# Nanobody substitutions at the interface with a DUF3892 protein

The target was a DUF3892 domain-containing protein from Clostridiaceae.

Target sequence: MKSLKIEKLIKDGEKNIIGYELNTGSIIDNEQAVYMIKKGELSGVRIVCDEKGKEKIEGRDFNLENLPEVK

Starting nanobody (VHH), numbered sequentially along the chain: QVQLVESGGGLVQAGGSLRLSCAASGFTSNNRLVHWYRQAPGKEREWVAAILMGFKGAHYADSVKGRFTISRDNAKNTVYLQMNSLKPEDTAVYYCNVRQFTAGGGDEEYWGQGTQVTVSA

In silico complex, binder last:
Amino acid sequence: MKSLKIEKLIKDGEKNIIGYELNTGSIIDNEQAVYMIKKGELSGVRIVCDEKGKEKIEGRDFNLENLPEVK
Amino acid sequence: QVQLVESGGGLVQAGGSLRLSCAASGFTSNNRLVHWYRQAPGKEREWVAAILMGFKGAHYADSVKGRFTISRDNAKNTVYLQMNSLKPEDTAVYYCNVRQFTAGGGDEEYWGQGTQVTVSA
């Protein structure tokens, strides 16, 4: 069974991350990514809360922000 | 053939509203990122708003938050920019930009011709 992993970032025009491309080519947004982590469907990432208390995701053993951007 | 056609621009007084449309045809993928940009004379092109097709989230530049709303009509393959509380500084040519994502990660970027928005004091 192949693990789903985030491979690329989707950013808005001010470089905020708004979505992700998975190793399968599928596109998800942050809300779906959080849902998938909670269900154990997305590997290599964890949920953290930002300073405002909103859930976001982080790489467990890597800096997520270093992934290439989908253009 | 992929085509993007903006419409809905015009002349409006400050405080008024306009709704821009970006009608798309010829795309082969449902995975699209749609932006609105604008460019005033003598200025660099400025990002305004984005929507990732298939998802609820809409994203905005700080200068337009609370006044502009991006939305979509999937049946018409059209993205809208509702512009309320318009100010003279919103005067610009507004452009639709679409990035289509395909299997294998190809980057297909398309621009419309632009629609002029003029906001008088």

All complexes were modelled, and the binding outcomes drawn from them were predictions, not measurements.

## CDR2 and the surface around target Ile27

The first candidate combined L52K, F55R, H59N and F101Y. Binder Leu52 and Phe101 had rested on target Ile10 and Ile27, with Phe101 also reaching target Val70. Phe55 had covered target Ile27 to Asp29, and His59 had met target Ile18. With these substitutions applied, predicted binding was greatly reduced. No reliable pose emerged, possibly because two positive charges now faced a largely hydrophobic surface.

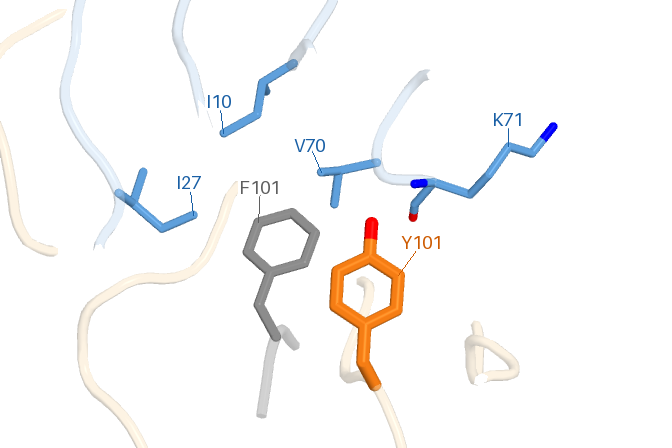
F101Y laid onto the earlier pose, with the old side chain gray, the new one orange, and target Ile10, Ile27, Val70 and Lys71 blue. Here and below, any dashes link polar atoms that lie close in one sampled model; the text goes by what most predictions agree on, which may be fewer bonds.

S29N, G54L, Q100H and G106P changed four binder residues that had no lasting contact with the target. This candidate was expected to surpass the starting design, and all four substitutions were carried forward. Leu54 grazed target Ile27, and binder Asp62 gained a backbone hydrogen bond with target Glu14, while His35 and Asp107 lost their packing on target Asp12 and Lys71. These shifts did not clearly explain the gain.

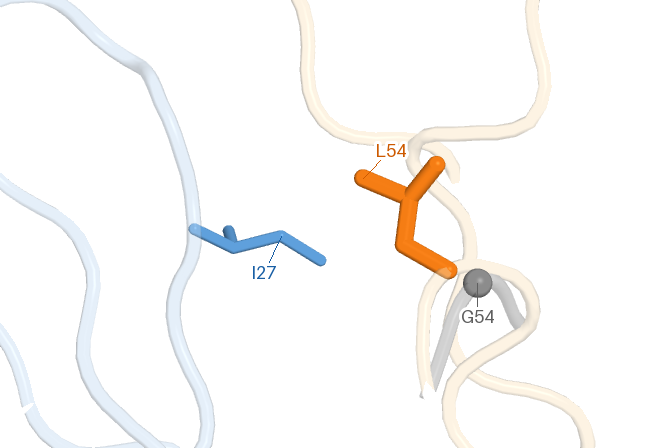
G54L beside target Ile27.

G57S added a small polar side chain at a CDR2 position with no regular target partner. It made for an essentially unchanged binder in the prediction and was not kept. Ser57 formed a hydrogen bond to target Asp29, which may only have replaced bonds that both groups could make with water.

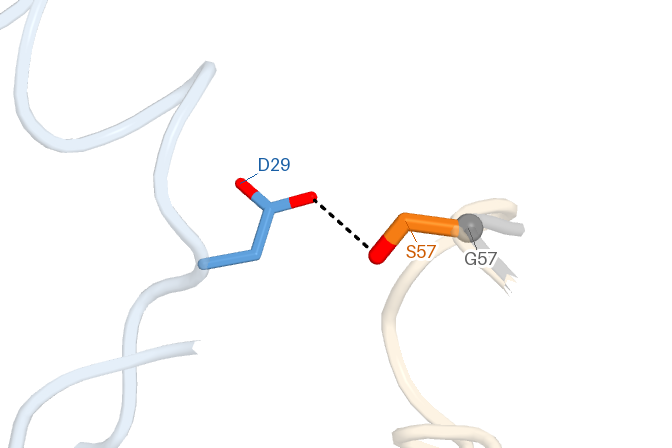
G57S beside target Asp29.

Next came R32I, L33D, L52W and A103Y. Leu52 had leaned on target Ile10, and the others had made only glancing contacts, Leu33 with target Ile10, Lys11 and Ile18. With this set included, the binder was predicted to underperform the best design so far by a wide margin. It could not be placed with confidence. A carboxylate near isoleucines and a bulky tryptophan were both plausible causes.

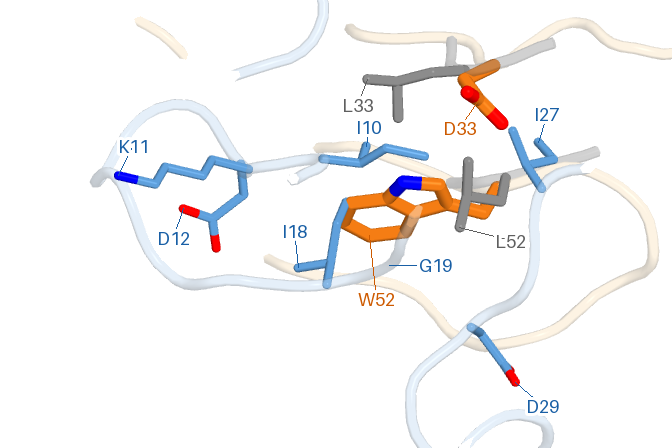
L52W and L33D laid onto the earlier pose, near target Ile10, Lys11, Ile18 and Ile27.

## CDR3 and the target's C-terminus

R99I removed an arginine that had lain against the target's terminal Lys71 and hydrogen-bonded to its backbone. With R99I applied, predicted binding was enhanced, and the substitution was retained. Ile99 only brushed target Val70, so added contact was not the explanation. Removing a positive charge beside a lysine may have been worth more than the lost hydrogen bond.

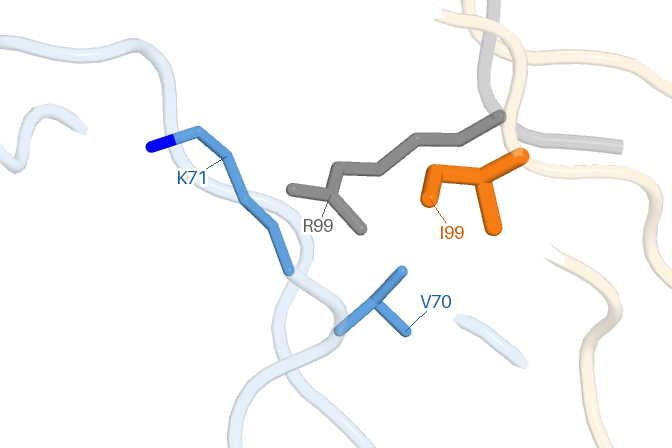
R99I beside target Val70 and Lys71.

N31D, I99T and F101W followed. Asn31 had hydrogen-bonded to the backbone of target Gly25 and rested on target Ile27. Ile99 had skimmed target Val70, and Phe101 had covered target Ile10, Ile27 and Val70. Given these substitutions, the candidate was expected to fall far short of the best design so far.

Trp101 kept the same partners and Thr99 met target Lys71, but Asp31 lost the backbone bond. Other losses included the salt bridge from binder Asp107 to target Lys8. Either broken link could have contributed.

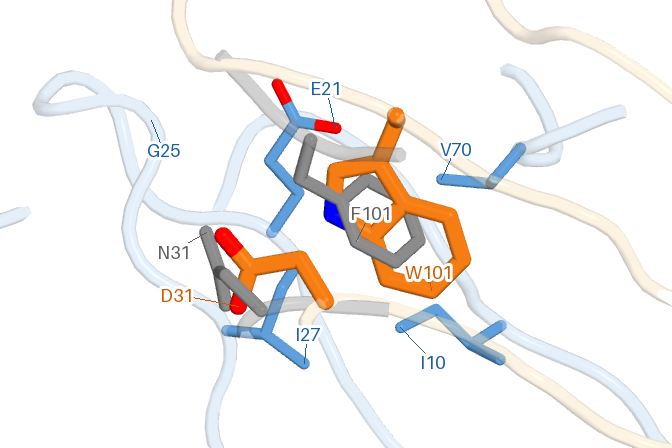
F101W and N31D among target Ile10, Glu21, Gly25, Ile27 and Val70.

## The three loops along the target's strands

Another candidate carried N31F, F55H, H59Y and A103H. Asn31 had held the target's Gly25 backbone, Phe55 had spanned target Ile27, Ile28, Asp29 and Gln32, His59 had met target Ile18, and Ala103 had grazed target Thr24 and Gly25. The set made for a far worse predicted binder.

His55 and His103 both formed new hydrogen bonds, and Tyr59 stayed on target Ile18. However, Phe31 lost the backbone bond and Leu52 came off target Ile27. The new polar contacts apparently did not compensate.

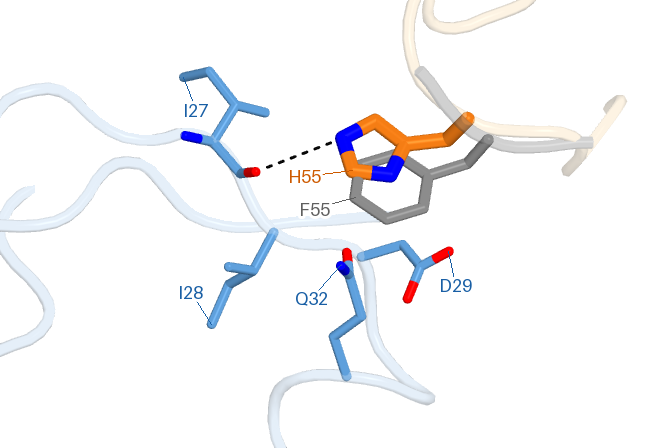
F55H beside target Ile27, Ile28, Asp29 and Gln32.

A50R, F55Y, G104L and D107N altered Phe55 again, along with Asp107, the salt-bridge partner of target Lys8. Ala50 and Gly104 had lightly touched target Ile18 and Thr24, respectively. With these included, the binder was predicted to lag far behind the best design so far. Its pose was uncertain, although a long, charged arginine in an alanine's space was one possible cause.

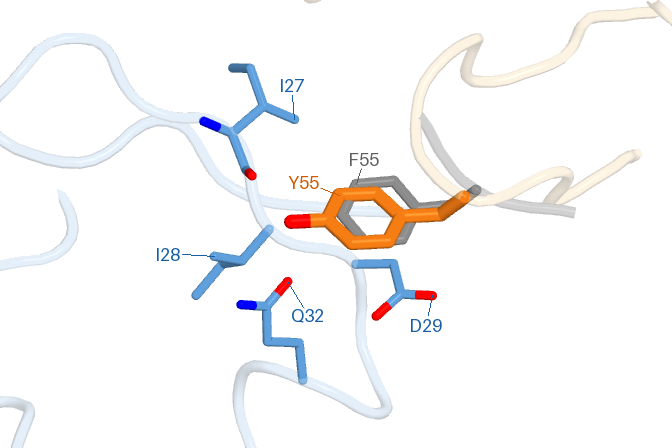
F55Y laid onto the earlier pose, near target Ile27, Ile28, Asp29 and Gln32.

L33V, H35P, A50D and L52M came together. Both leucines had sat against target Ile10, Leu52 also against target Ile27, while His35 and Ala50 had skimmed target Lys11 and Ile18. With the set applied, computed binding dropped sharply, and no dependable pose remained. Proline may have disturbed the binder's backbone, or aspartate may have suited its nonpolar surroundings poorly.

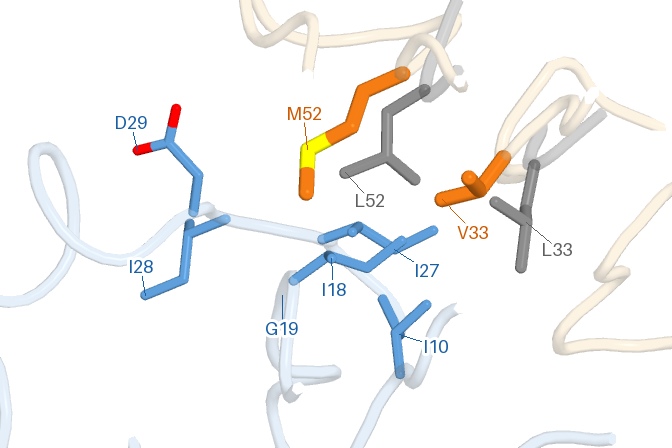
L52M and L33V near target Ile10, Ile18 and Ile27.

N29T exchanged one small polar residue for another at a CDR1 position with no persistent target contact. The candidate was expected to roughly equal the best design so far, so binder Asn29 stayed. Thr29 found no steady partner either, which probably explained the indifference.

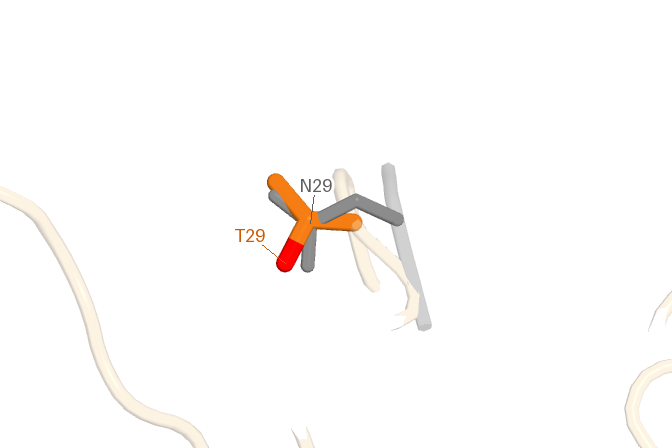
N29T, with no target residue close enough to be drawn.

H35Y, L52W, F55N and F101K replaced the histidine near target Lys11 and three hydrophobic residues that had converged on target Ile27. They made for a worse binder in the prediction.

Tyr35 hydrogen-bonded to the target's Lys11 backbone and Asn55 to target Asp29. Lys101 formed a salt bridge with target Glu21 but sat near target Lys8, a like charge. Trp52 left target Ile10, and Asn31 lost its backbone bond. Trading hydrophobic cover for polar links seemed a poor exchange.

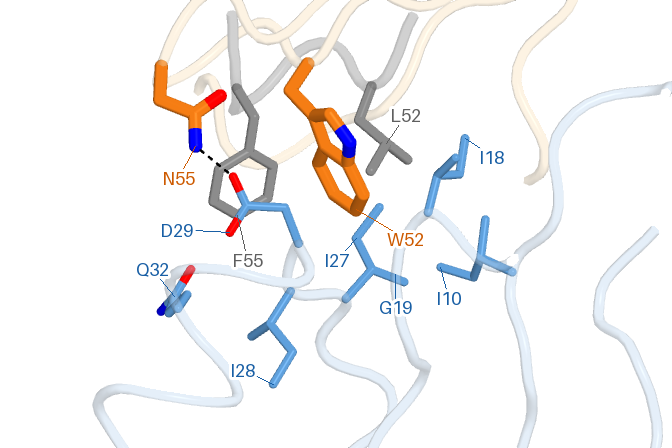
L52W and F55N near target Ile10, Gly19, Ile27 and Asp29.

N31T, F55V and T102I introduced three beta-branched side chains. Asn31 and Phe55 had shared target Ile27, and Thr102 had brushed target Gly25. With these included, the binder was predicted to underperform the best design so far. Thr31 lost the bond to target Gly25, Val55 held only target Ile28 and Asp29, and Ile102 grazed target Glu21. Thinner coverage of target Ile27 was a likely cost.

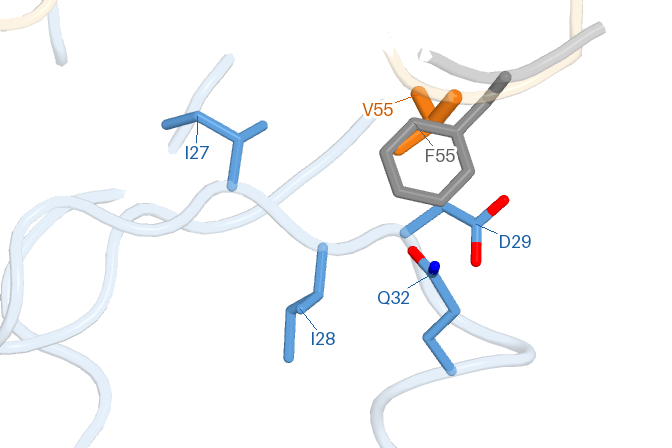
F55V beside target Ile27, Ile28, Asp29 and Gln32.

H35E, F55N, F101W and D107W changed both phenylalanines on target Ile27, plus the residues beside target Lys11 and Lys8. With these applied, predicted binding was reduced.

Glu35 made a salt bridge with target Lys71, Asn55 and Trp101 hydrogen-bonded to target Gln32 and Glu21, and Trp107 lay on target Val70 and Lys71. Meanwhile, the salt bridge to target Lys8 disappeared, Asn55 missed target Ile27, and Leu33 and Leu52 left target Ile10. Those losses may have outweighed the additions.

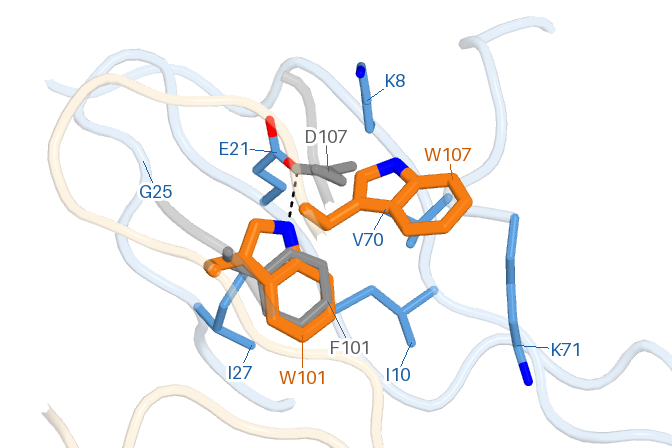
F101W and D107W near target Lys8, Glu21, Ile27, Val70 and Lys71.

F55L, F101G and D107N shrank the same two phenylalanines and neutralized the aspartate between target Lys8 and Glu21. Given this set, the candidate was expected to about match the best design so far, and it was not adopted.

Leu55 kept target Ile28, Asp29 and Gln32, while Gly101 made only faint contacts. Asn107 hydrogen-bonded to both target Lys8 and Glu21 and met target Val70. Relief of the repulsion from that glutamate, with new packing by binder Asn31, Ile99 and Ala103, may have offset the missing rings.

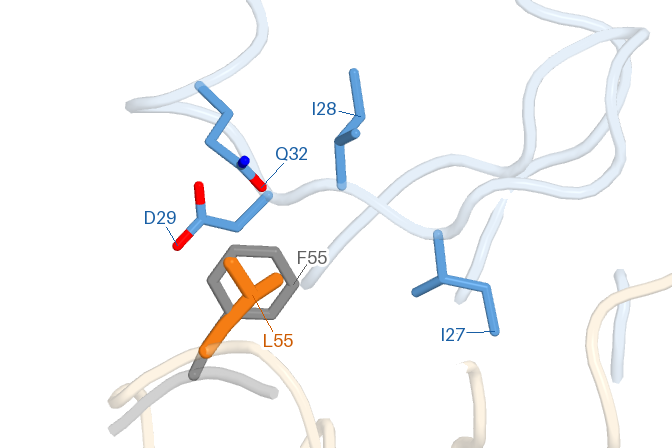
F55L beside target Ile27, Ile28, Asp29 and Gln32.

## CDR1 and the backbone of target Gly25

N31Y, L33M and F55N altered the binder's contacts with target Gly25, Ile10 and the stretch around Ile27, respectively. They made for a much worse predicted binder, with no trustworthy pose. Two longer CDR1 side chains and the loss of a hydrophobic ring were all suspects, but their effects could not be separated.

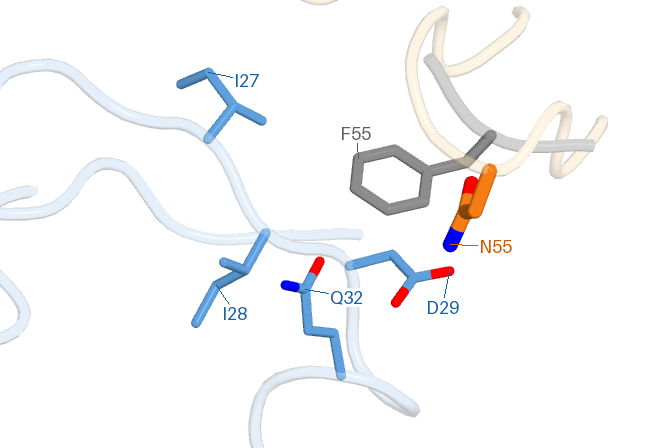
F55N laid onto the earlier pose, near target Ile27, Ile28, Asp29 and Gln32.

N31K, L52F, F101L and A103Q replaced three residues resting on target Ile27 and the alanine near target Thr24 and Gly25. With these included, the binder was predicted to track the best design so far closely, and they were set aside.

Lys31 preserved the bond to the target's Gly25 backbone, Phe52 held target Ile10 and Ile27, and Leu101 held target Ile27 and Val70. Gln103 remained peripheral. The candidate probably held its ground because the new side chains did much the same jobs as the old.

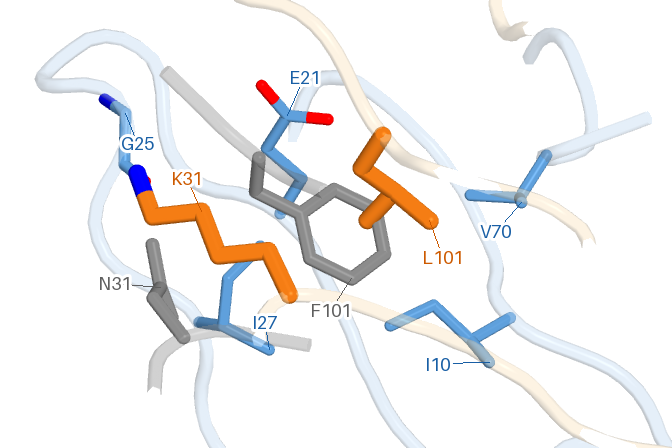
F101L and N31K among target Ile10, Glu21, Gly25, Ile27 and Val70.

N31K then appeared with L52S, F55I and I99W. Asn31, Leu52 and Phe55 had surrounded target Ile27, and Ile99 had just reached target Val70. With this combination applied, modelled binding was far weaker and the pose unresolved. Because Lys31 had been tolerated in other company, suspicion fell more on the remaining substitutions, such as the small polar serine facing isoleucines.

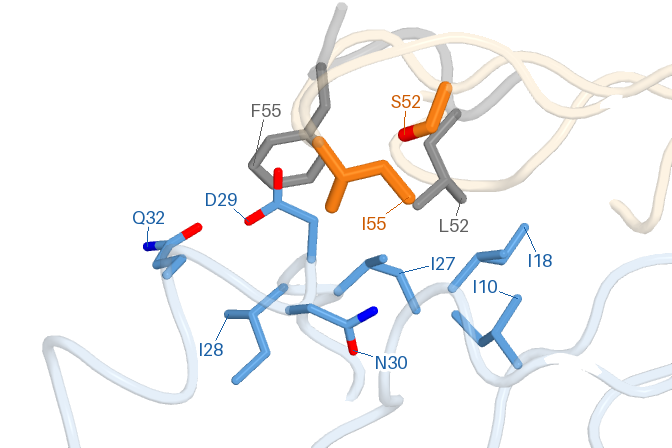
F55I and L52S laid onto the earlier pose, near target Ile10, Ile27, Asp29 and Gln32.

N31I alone replaced the asparagine that had bonded to target Gly25 and leaned on target Ile27. The candidate was expected to fall short of the best design so far. Ile31 made no lasting contact and Leu52 slipped off target Ile27, although Ile99 gained target Lys71. This isolated change suggested that position 31 benefited from a side chain able to hydrogen-bond to the target's backbone.

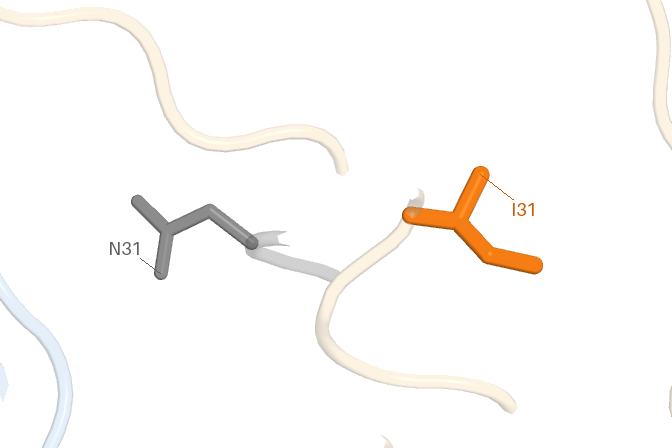
N31I with the old binder laid onto the new pose and no target residue close enough to be drawn.

## The rim of the interface near target Thr24

K56P, A103P and G105R changed peripheral loop positions. Only Ala103 had touched the target with any regularity, and lightly, at its Thr24 and Gly25. The set made for a better predicted binder and was kept.

Pro103 retained the faint contacts, while Pro56 and Arg105 had no steady partners. Ile99 settled against target Lys71, and Leu52 left target Ile27. The contacts did not account for the gain, though the prolines may have stiffened the loops in a useful shape.

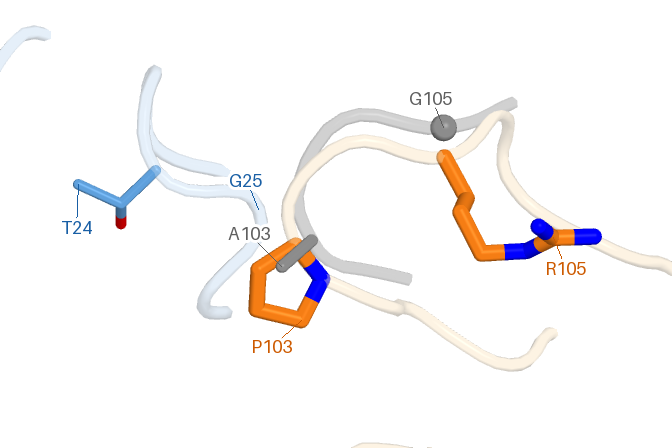
A103P and G105R near target Thr24 and Gly25.

## The whole interface

The best design overall carried S29N, G54L, K56P, R99I, Q100H, A103P, G105R and G106P. It was predicted to bind far better than the starting nanobody, and its interface was modelled with confidence.

Final sequence: QVQLVESGGGLVQAGGSLRLSCAASGFTNNNRLVHWYRQAPGKEREWVAAILMLFPGAHYADSVKGRFTISRDNAKNTVYLQMNSLKPEDTAVYYCNVIHFTPGRPDEEYWGQGTQVTVSA

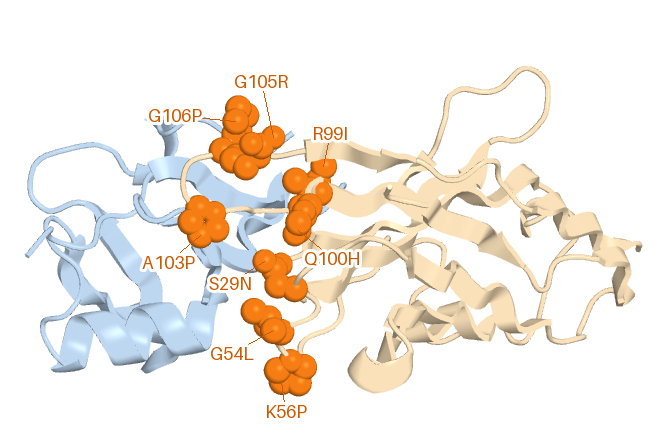
The whole final complex, with the target pale blue, the binder pale orange and the side chains that differ from the start as orange spheres.

The predictions favored hydrophobic cover over the target's isoleucines. In the final design, binder Leu33 and Leu52 sat on target Ile10, and Phe55 and Phe101 on target Ile27. Particular combinations tolerated Phe52, Leu55, Leu101 and even Gly101, without a gain. Binder His59 on target Ile18, Trp47 on target Asp12 to Glu14, Asp62 at target Glu14 and Asp107 at target Lys8 completed the interface, though none was tested alone.

At binder position 31, the predictions favored a hydrogen-bond donor that reached the target's Gly25 backbone, as asparagine did and lysine could. At position 99, beside target Val70 and Lys71, they preferred isoleucine to arginine. The other gains came from grouped substitutions at the rim, which introduced prolines and replaced glycines while leaving the central side chains unchanged.

The predictions disfavored every candidate with a charged or small polar residue at position 52 or 55, or with Leu33, His35 or Ala50 replaced, although these substitutions always came with others. They also argued against giving up hydrophobic packing simply to add hydrogen bonds or salt bridges.